The target is an LptE family protein from an Acidobacteriota bacterium. Its binding site combines one face of a helix with a neighbouring bit of strand and several loops.

Target sequence: MKTNNLLVSLVLLVLATSNCGYHVAGKAAAMPQNIDSIAIPIFVNKTPKYRLEQRLTAAVVDEFVARTGYRITDPLAAKALLTGEVTEFRADPVIFAGGAGSTFLVTVRMRVALKDLSTKKLLFENNNFYFREEFEISRASREFFPEEGPALDRLAKEFSRTLVSSILESF

The starting design is a helical minibinder of 65 residues: MSRKEQKEDALEFFESLMEKYKKKGKLNPNRISAGYSLLYSLRKKYDDPEFKKRLREIMKKYLKA

Here is the predicted structure of the unmutated complex.
Amino acid sequence: MKTNNLLVSLVLLVLATSNCGYHVAGKAAAMPQNIDSIAIPIFVNKTPKYRLEQRLTAAVVDEFVARTGYRITDPLAAKALLTGEVTEFRADPVIFAGGAGSTFLVTVRMRVALKDLSTKKLLFENNNFYFREEFEISRASREFFPEEGPALDRLAKEFSRTLVSSILESF
Amino acid sequence: MSRKEQKEDALEFFESLMEKYKKKGKLNPNRISAGYSLLYSLRKKYDDPEFKKRLREIMKKYLKA
Repeated sequence: MKTNNLLVSLVLLVLATSNCGYHVAGKAAAMPQNIDSIAIPIFVNKTPKYRLEQRLTAAVVDEFVARTGYRITDPLAAKALLTGEVTEFRADPVIFAGGAGSTFLVTVRMRVALKDLSTKKLLFENNNFYFREEFEISRASREFFPEEGPALDRLAKEFSRTLVSSILESF
Repeated sequence: MSRKEQKEDALEFFESLMEKYKKKGKLNPNRISAGYSLLYSLRKKYDDPEFKKRLREIMKKYLKA
């Protein structure tokens, strides 16, 4: 009985100290308190995928508005600037139905940075942000991802969720 | 796509986005501010007086002030 109580006490003590010695990064760290507004200019598109940057940018803006209290505004009024450059878009068919792709593996790469406009310090930076997911389409297509419509909208939404989570979790 | 086609596509995109913001919960101040942010970006991307005029006309439709 005494040895069981000692072991339980030792385990509880270890658990109580297990988060000592580490700074909690990501979610526990907040963006500087003076940042209450973000500018999100349309992303630069270095890929041949038509309209990609407009859809991704709008989805990212929408995600910030939906999930945060930050005001999204123009660069002249904002306290932080989120910039991005889409460097790769690939959509590879991986499941075929009727001789056409029905599931695509989509890859998007981006350089992304969030800068404090008053201090000029980078609050977040990822020069090779990587997004890869499978997307089913509801109609047969010829080995390319649709340039418009529900599939592109779903891609933009899932990309924006992943990117914004990555940014917010880095604080 | 030609430069002219890109501009027309961007105008259609912006109008559809502003309509979506209106449907989501009336153009509250944050949605309006987000609209202005995107308008600013499009004006910088396509530095063309006629394009800028058409963008402004779209924005006015949703502000109606």

The target's helix offers nonpolar A58, V61 and V65 alongside acidic E53 and D62. Its loops contribute I40 to I42, Y50, R51, and R71 to L76. Nothing here is measured in a lab: the structures are computed, and each outcome is a model's judgment of the interface. Each step alters the parent sequence, meaning the best binder so far.

## Step 1: A34M

Problem: What does A34M do to predicted binding?

Solution: It becomes much weaker. In the binder's second helix, A34 rests against target I72, and their backbones share a hydrogen bond. With methionine, the model cannot place the binder reliably, probably because so close an approach leaves no room for a long side chain.

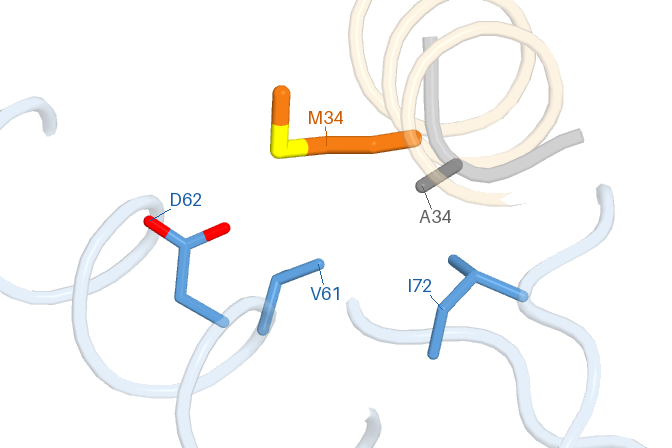
A34M near target V61, D62 and I72, with the old side chain gray, the new one orange and target residues blue. Each close-up shows one of several predicted models, with close polar atoms joined by dashes; the description keeps to bonds found in a majority of the models.

## Step 2: N30G

Problem: Is N30G an improvement or a regression over the parent sequence?

Solution: A predicted regression. N30, early in the second helix, hydrogen bonds to the backbone of target I72. Glycine has no side chain to offer and tends to loosen helices, either of which could explain why the variant's placement is uncertain.

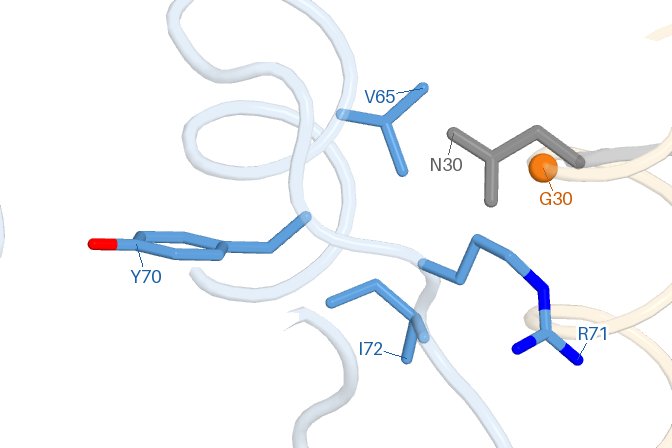
N30G beside target V65, Y70, R71 and I72.

## Step 3: N30R and R31Y

Problem: Do N30R and R31Y cost us anything in binding?

Solution: No, predicted binding improves, and both join the parent sequence. Position 30 moves its hydrogen bond from the backbone of target I72 to that of V65. Position 31 gives up a salt bridge with target D62, but the tyrosine still lies against V65. Arginine's reach and an aromatic ring on a nonpolar surface may each help, though neither is tested alone.

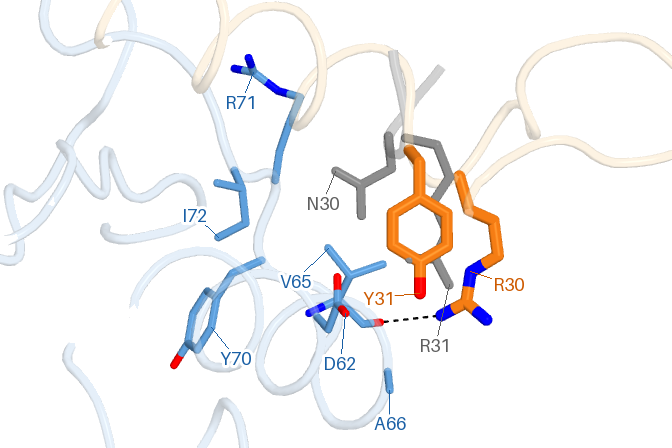
N30R and R31Y with target D62, V65 and I72.

## Step 4: D9A and R30V

Problem: How do D9A and R30V affect binding?

Solution: Predicted binding becomes far weaker, with no dependable placement of the binder. Alanine cannot keep the salt bridge from D9, in the first helix, to target R51. Valine's side chain cannot replace arginine's hydrogen bond to the backbone of target V65. Either loss could be responsible.

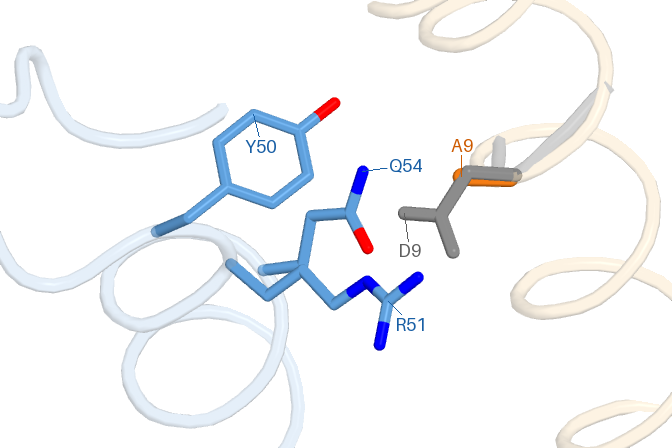
D9A laid onto the earlier design's pose, near target Y50, R51 and Q54.

## Step 5: S37N

Problem: Is S37N an advance or a setback?

Solution: A large predicted advance, and it is carried forward. In the second helix, S37 touches target I72 and T73 and hydrogen bonds to the T73 backbone. Asparagine still touches both, but also reaches target I40 and bonds to its backbone instead. The longer amide seems better suited to the space between these loops. Elsewhere, binder Y40 gains contact with target L76, while binder Y21 stops packing against target D62.

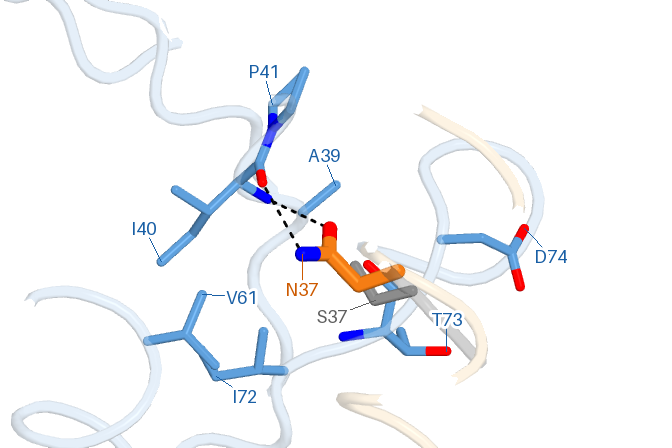
S37N among target I40, P41, I72 and T73.

## Step 6: E15D, G35A and L38I

Problem: Is there a binding cost to E15D, G35A and L38I?

Solution: No, the model predicts a gain, and all three enter the parent sequence. Positions 15 and 35, in the first and second helices, have no lasting target contact before or after. I38 grazes target I42 and T57 as leucine does, and also V61, while binder L17 loses contact with target A58. These contacts explain little, although alanine in place of glycine may steady the helix.

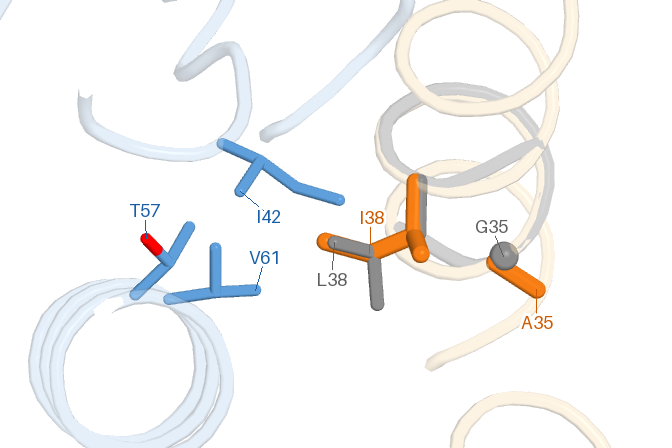
L38I and G35A with target I42, T57 and V61.

## Step 7: K20R, K44Q and M59F

Problem: What consequence do K20R, K44Q and M59F have for binding?

Solution: Essentially none is predicted, so the parent sequence stays. In the first helix, arginine preserves lysine's positive charge and its salt bridge with target D62. Positions 44 and 59, in the second and third helices, remain off the interface.

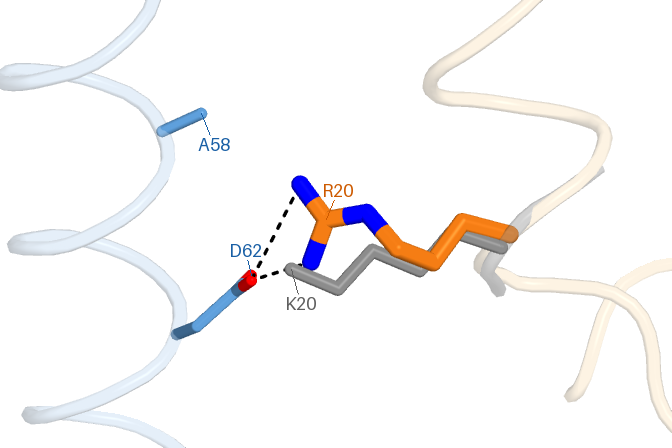
K20R beside target A58 and D62.

## Step 8: Y36R and N37S

Problem: Is the variant with Y36R and N37S better or worse than the parent sequence?

Solution: Far worse, by prediction. Binder Y36 brushes target D74, whereas arginine finds no regular partner. Serine returns to bonding with the backbone of target T73 and loses I40 and I72, while binder Y40 lets go of target L76. Since this reverses step 5, N37S is the likely cause, though Y36R may contribute.

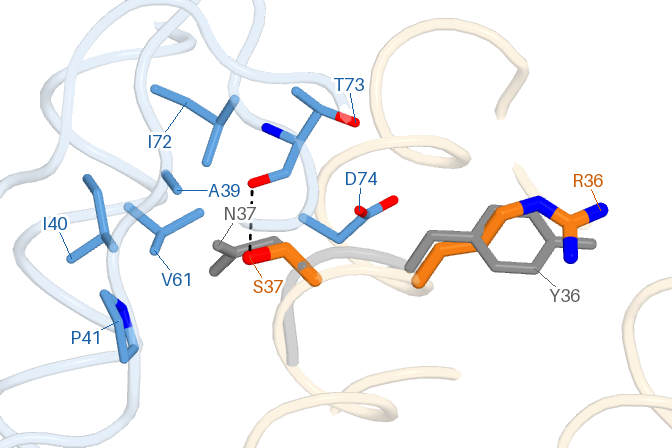
N37S and Y36R near target I40, I72, T73 and D74.

## Step 9: Q6E and K20R

Problem: Do Q6E and K20R sacrifice any binding?

Solution: No, predicted binding holds, but without a gain neither is kept. Position 6, in the first helix, engages the target as neither glutamine nor glutamate. R20 again maintains the salt bridge to target D62, suggesting that either positive side chain serves.

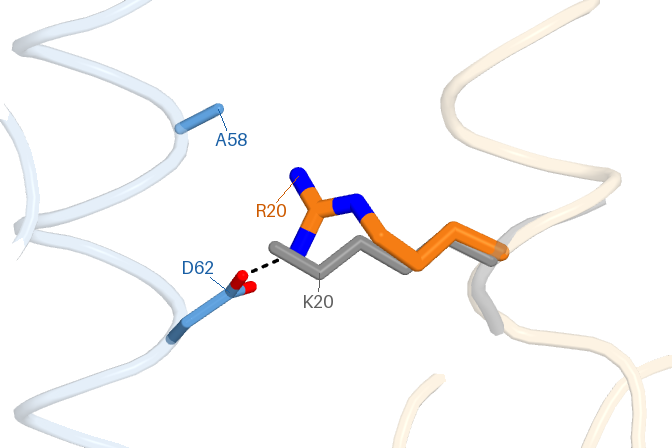
K20R with target A58 and D62.

## Step 10: S33M and N37V

Problem: What happens to binding with S33M and N37V?

Solution: It is predicted to weaken greatly, and the model settles on no trustworthy arrangement. In the parent's second helix, S33 and N37 hydrogen bond to the backbones of target I72 and I40, respectively. Methionine and valine lack comparable polar groups, so they may cover those backbones without satisfying them.

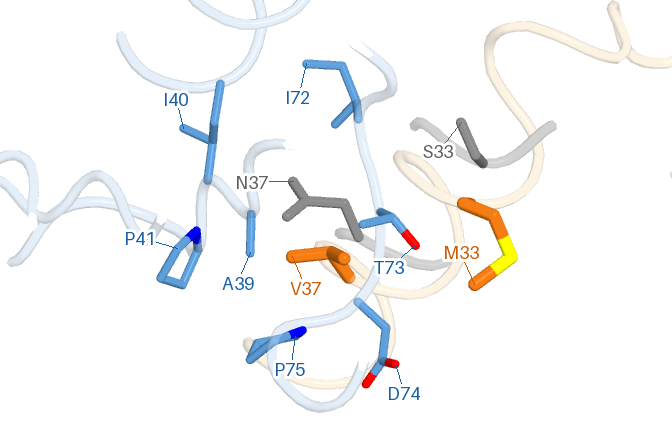
N37V and S33M near target I40, I72 and T73.

## Step 11: Q6E

Problem: Is Q6E alone an improvement or a regression?

Solution: Neither; it is modelled on par with the parent sequence, which stays. Position 6 has no persistent target contact in either form, so the added charge apparently has little to act on.

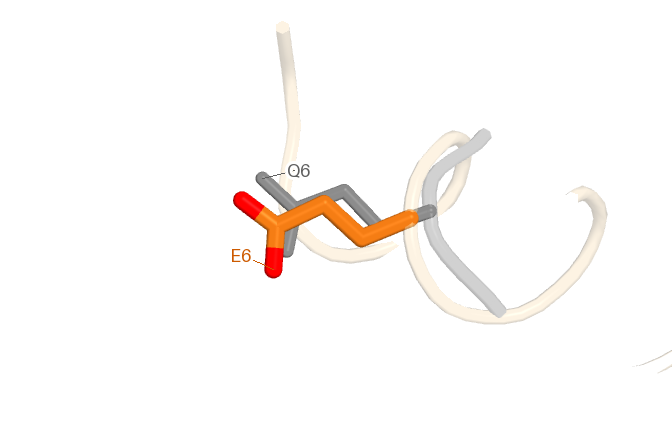
Q6E, with no target residue close enough to draw.

## Step 12: K23R and K45Q

Problem: Do K23R and K45Q cost us any binding?

Solution: Yes, predicted binding falls. Binder loop position 23 stays off the interface. K45, in the second helix, trades its salt bridge with target E53 for a glutamine hydrogen bond to target Q54, and binder D9 loses its own bond to Q54. The missing charge pair is a plausible cause, although K45Q is not tested alone.

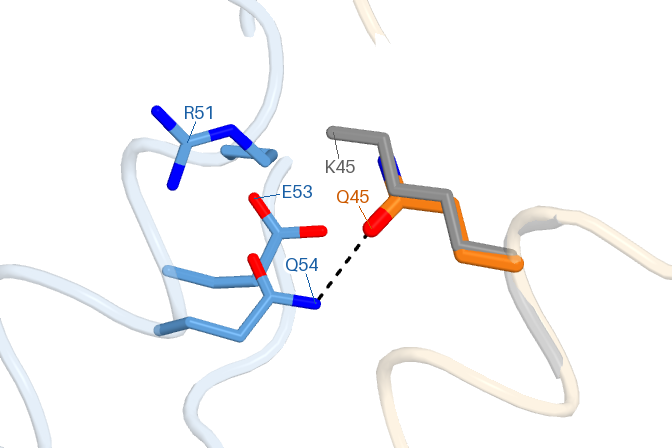
K45Q near target R51, E53 and Q54, with the old binder laid onto the new pose.

## Step 13: K44Q and M59F

Problem: What effect do K44Q and M59F have on binding?

Solution: Predicted binding is about unchanged, and neither is kept. As in step 7, these helical positions make no sustained contact with the target, before or after substitution.

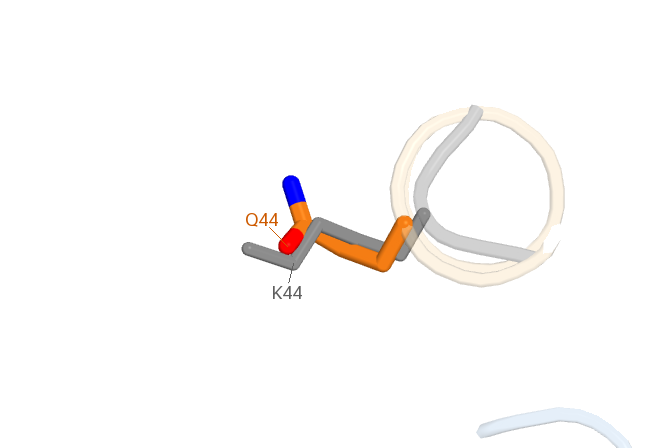
K44Q, with no target residue in drawing range.

## Step 14: D48E and M59F

Problem: Do D48E and M59F move the design forward or back?

Solution: Neither; the prediction is level and the parent sequence stands. D48E lengthens an acidic side chain in a binder loop, and M59F adds a ring to the third helix. Neither position engages the target in either form.

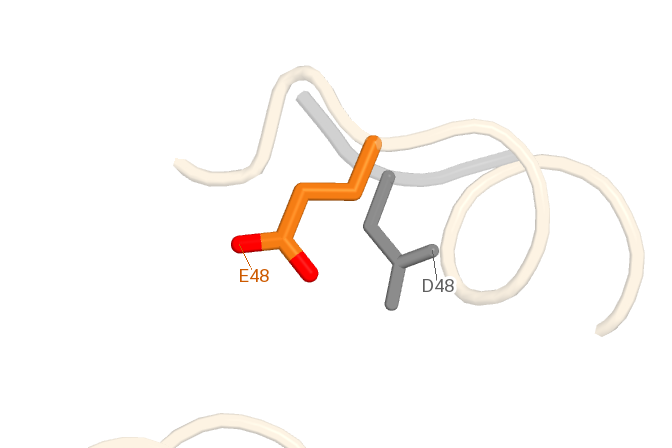
D48E, with no target residue near enough to show.

## Step 15: R30G and S33K

Problem: Is any binding given up with R30G and S33K?

Solution: Yes, the predicted loss is large, and the binder's position becomes uncertain. Glycine removes the side chain that lies against target V65 and bonds to its backbone. S33 nestles against target R71 and T73 while bonding to I72, so lysine there may be crowded or repelled by R71. The two effects cannot be separated.

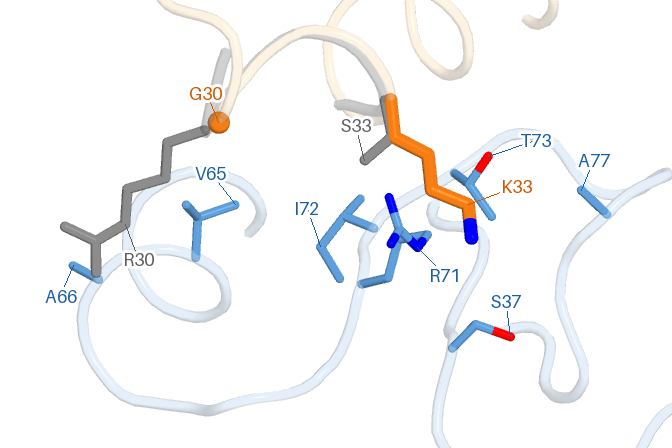
S33K and R30G laid onto the earlier design's pose, near target V65, R71, I72 and T73.

## Step 16: Q6E, K20R and M59F

Problem: How does binding respond to Q6E, K20R and M59F together?

Solution: It stays about the same in the model, so none is adopted. R20 keeps the salt bridge with target D62, and binder positions 6 and 59 still lack a target partner.

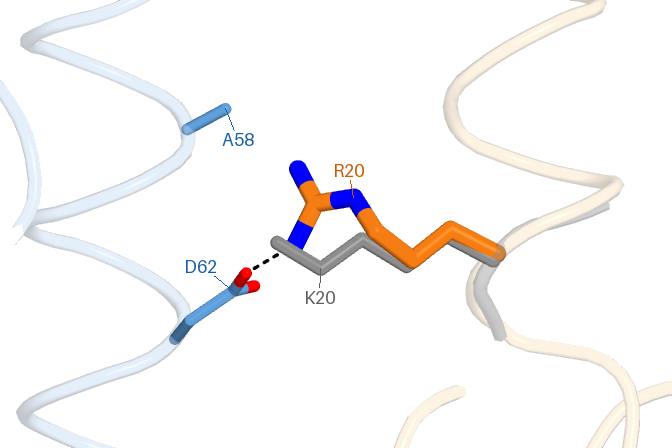
K20R next to target A58 and D62.

## Step 17: D9S, R30E and Y40W

Problem: Is combining D9S, R30E and Y40W an improvement or a regression?

Solution: A predicted regression. S9 hydrogen bonds to target R51 but lacks aspartate's salt bridge and its bonds to target Y50 and Q54. E30 only skims target V65, plausibly because glutamate cannot donate a hydrogen bond as arginine does. W40, in the second helix, keeps target D74 and P75 but loses L76. Any of these could contribute.

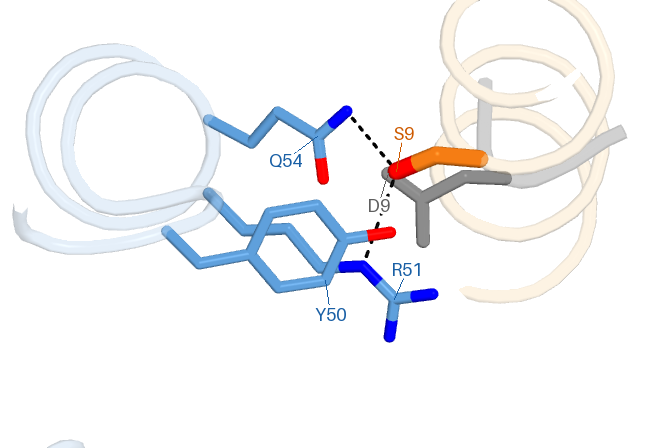
D9S with target Y50, R51 and Q54.

## Step 18: P29E

Problem: Does P29E carry a binding cost?

Solution: No, predicted binding holds, and the parent sequence is retained. Near the start of the second helix, neither proline nor glutamate makes lasting contact with the target.

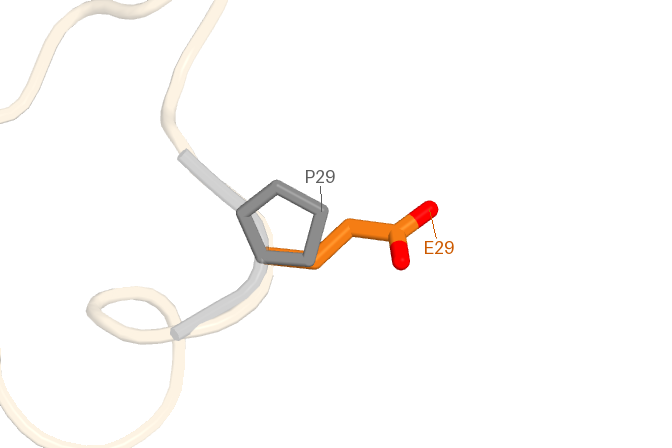
P29E, with no target residue close enough to appear.

## Step 19: D48E

Problem: What does D48E alone do to binding?

Solution: Predicted binding is essentially unchanged, so it is not kept. This loop position remains off the interface. Binder I38 settles more firmly against target I42, with no evident benefit.

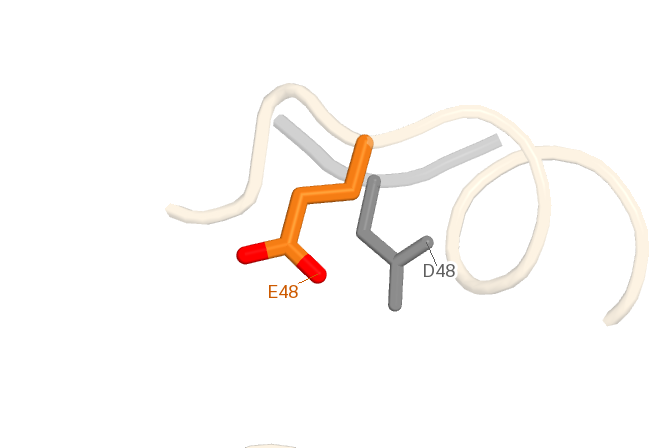
D48E, with no target residue within drawing distance.

## What this target wants from a binder

The best design comes from step 6 and carries E15D, N30R, R31Y, G35A, S37N and L38I. Its interface is modelled with confidence, and its predicted binding is far better than the starting design's.

Final sequence: MSRKEQKEDALEFFDSLMEKYKKKGKLNPRYISAAYNILYSLRKKYDDPEFKKRLREIMKKYLKA

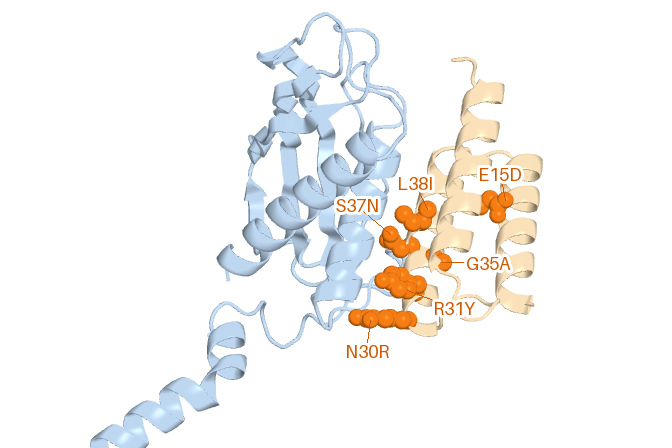
The final complex, with the target pale blue, the binder pale orange and side chains that differ from the start as orange spheres.

The predictions favor a second helix that hydrogen bonds to the target's backbone. Asparagine at binder position 37, reaching target I40, gives the clearest gain. Small residues appear to suit positions 33 and 34, where serine and alanine meet target I72. Binder R30 and Y31 are favored as a pair against target V65. Further along, binder Y40 covers target D74 to L76, while binder S41 and L42, neither of them varied, meet target I42. E15D, G35A and L38I are supported only as a group.

Around this core, the predictions favor complementary charges: aspartate at binder position 9 for target R51, lysine or arginine at 20 for target D62, and lysine at 45 for target E53. Binder M1 and F13, also unvaried, add packing against target Y50 and against Q54 and A58, respectively.

The predictions disfavor methionine at binder position 34 and glycine at 30. Combined substitutions also argue against long side chains at 33, valine at 37, valine or glutamate at 30, and removing the charge at 9 or 45. The substitutions tried at 6, 29, 44, 48 and 59, away from the interface, offer no predicted gain.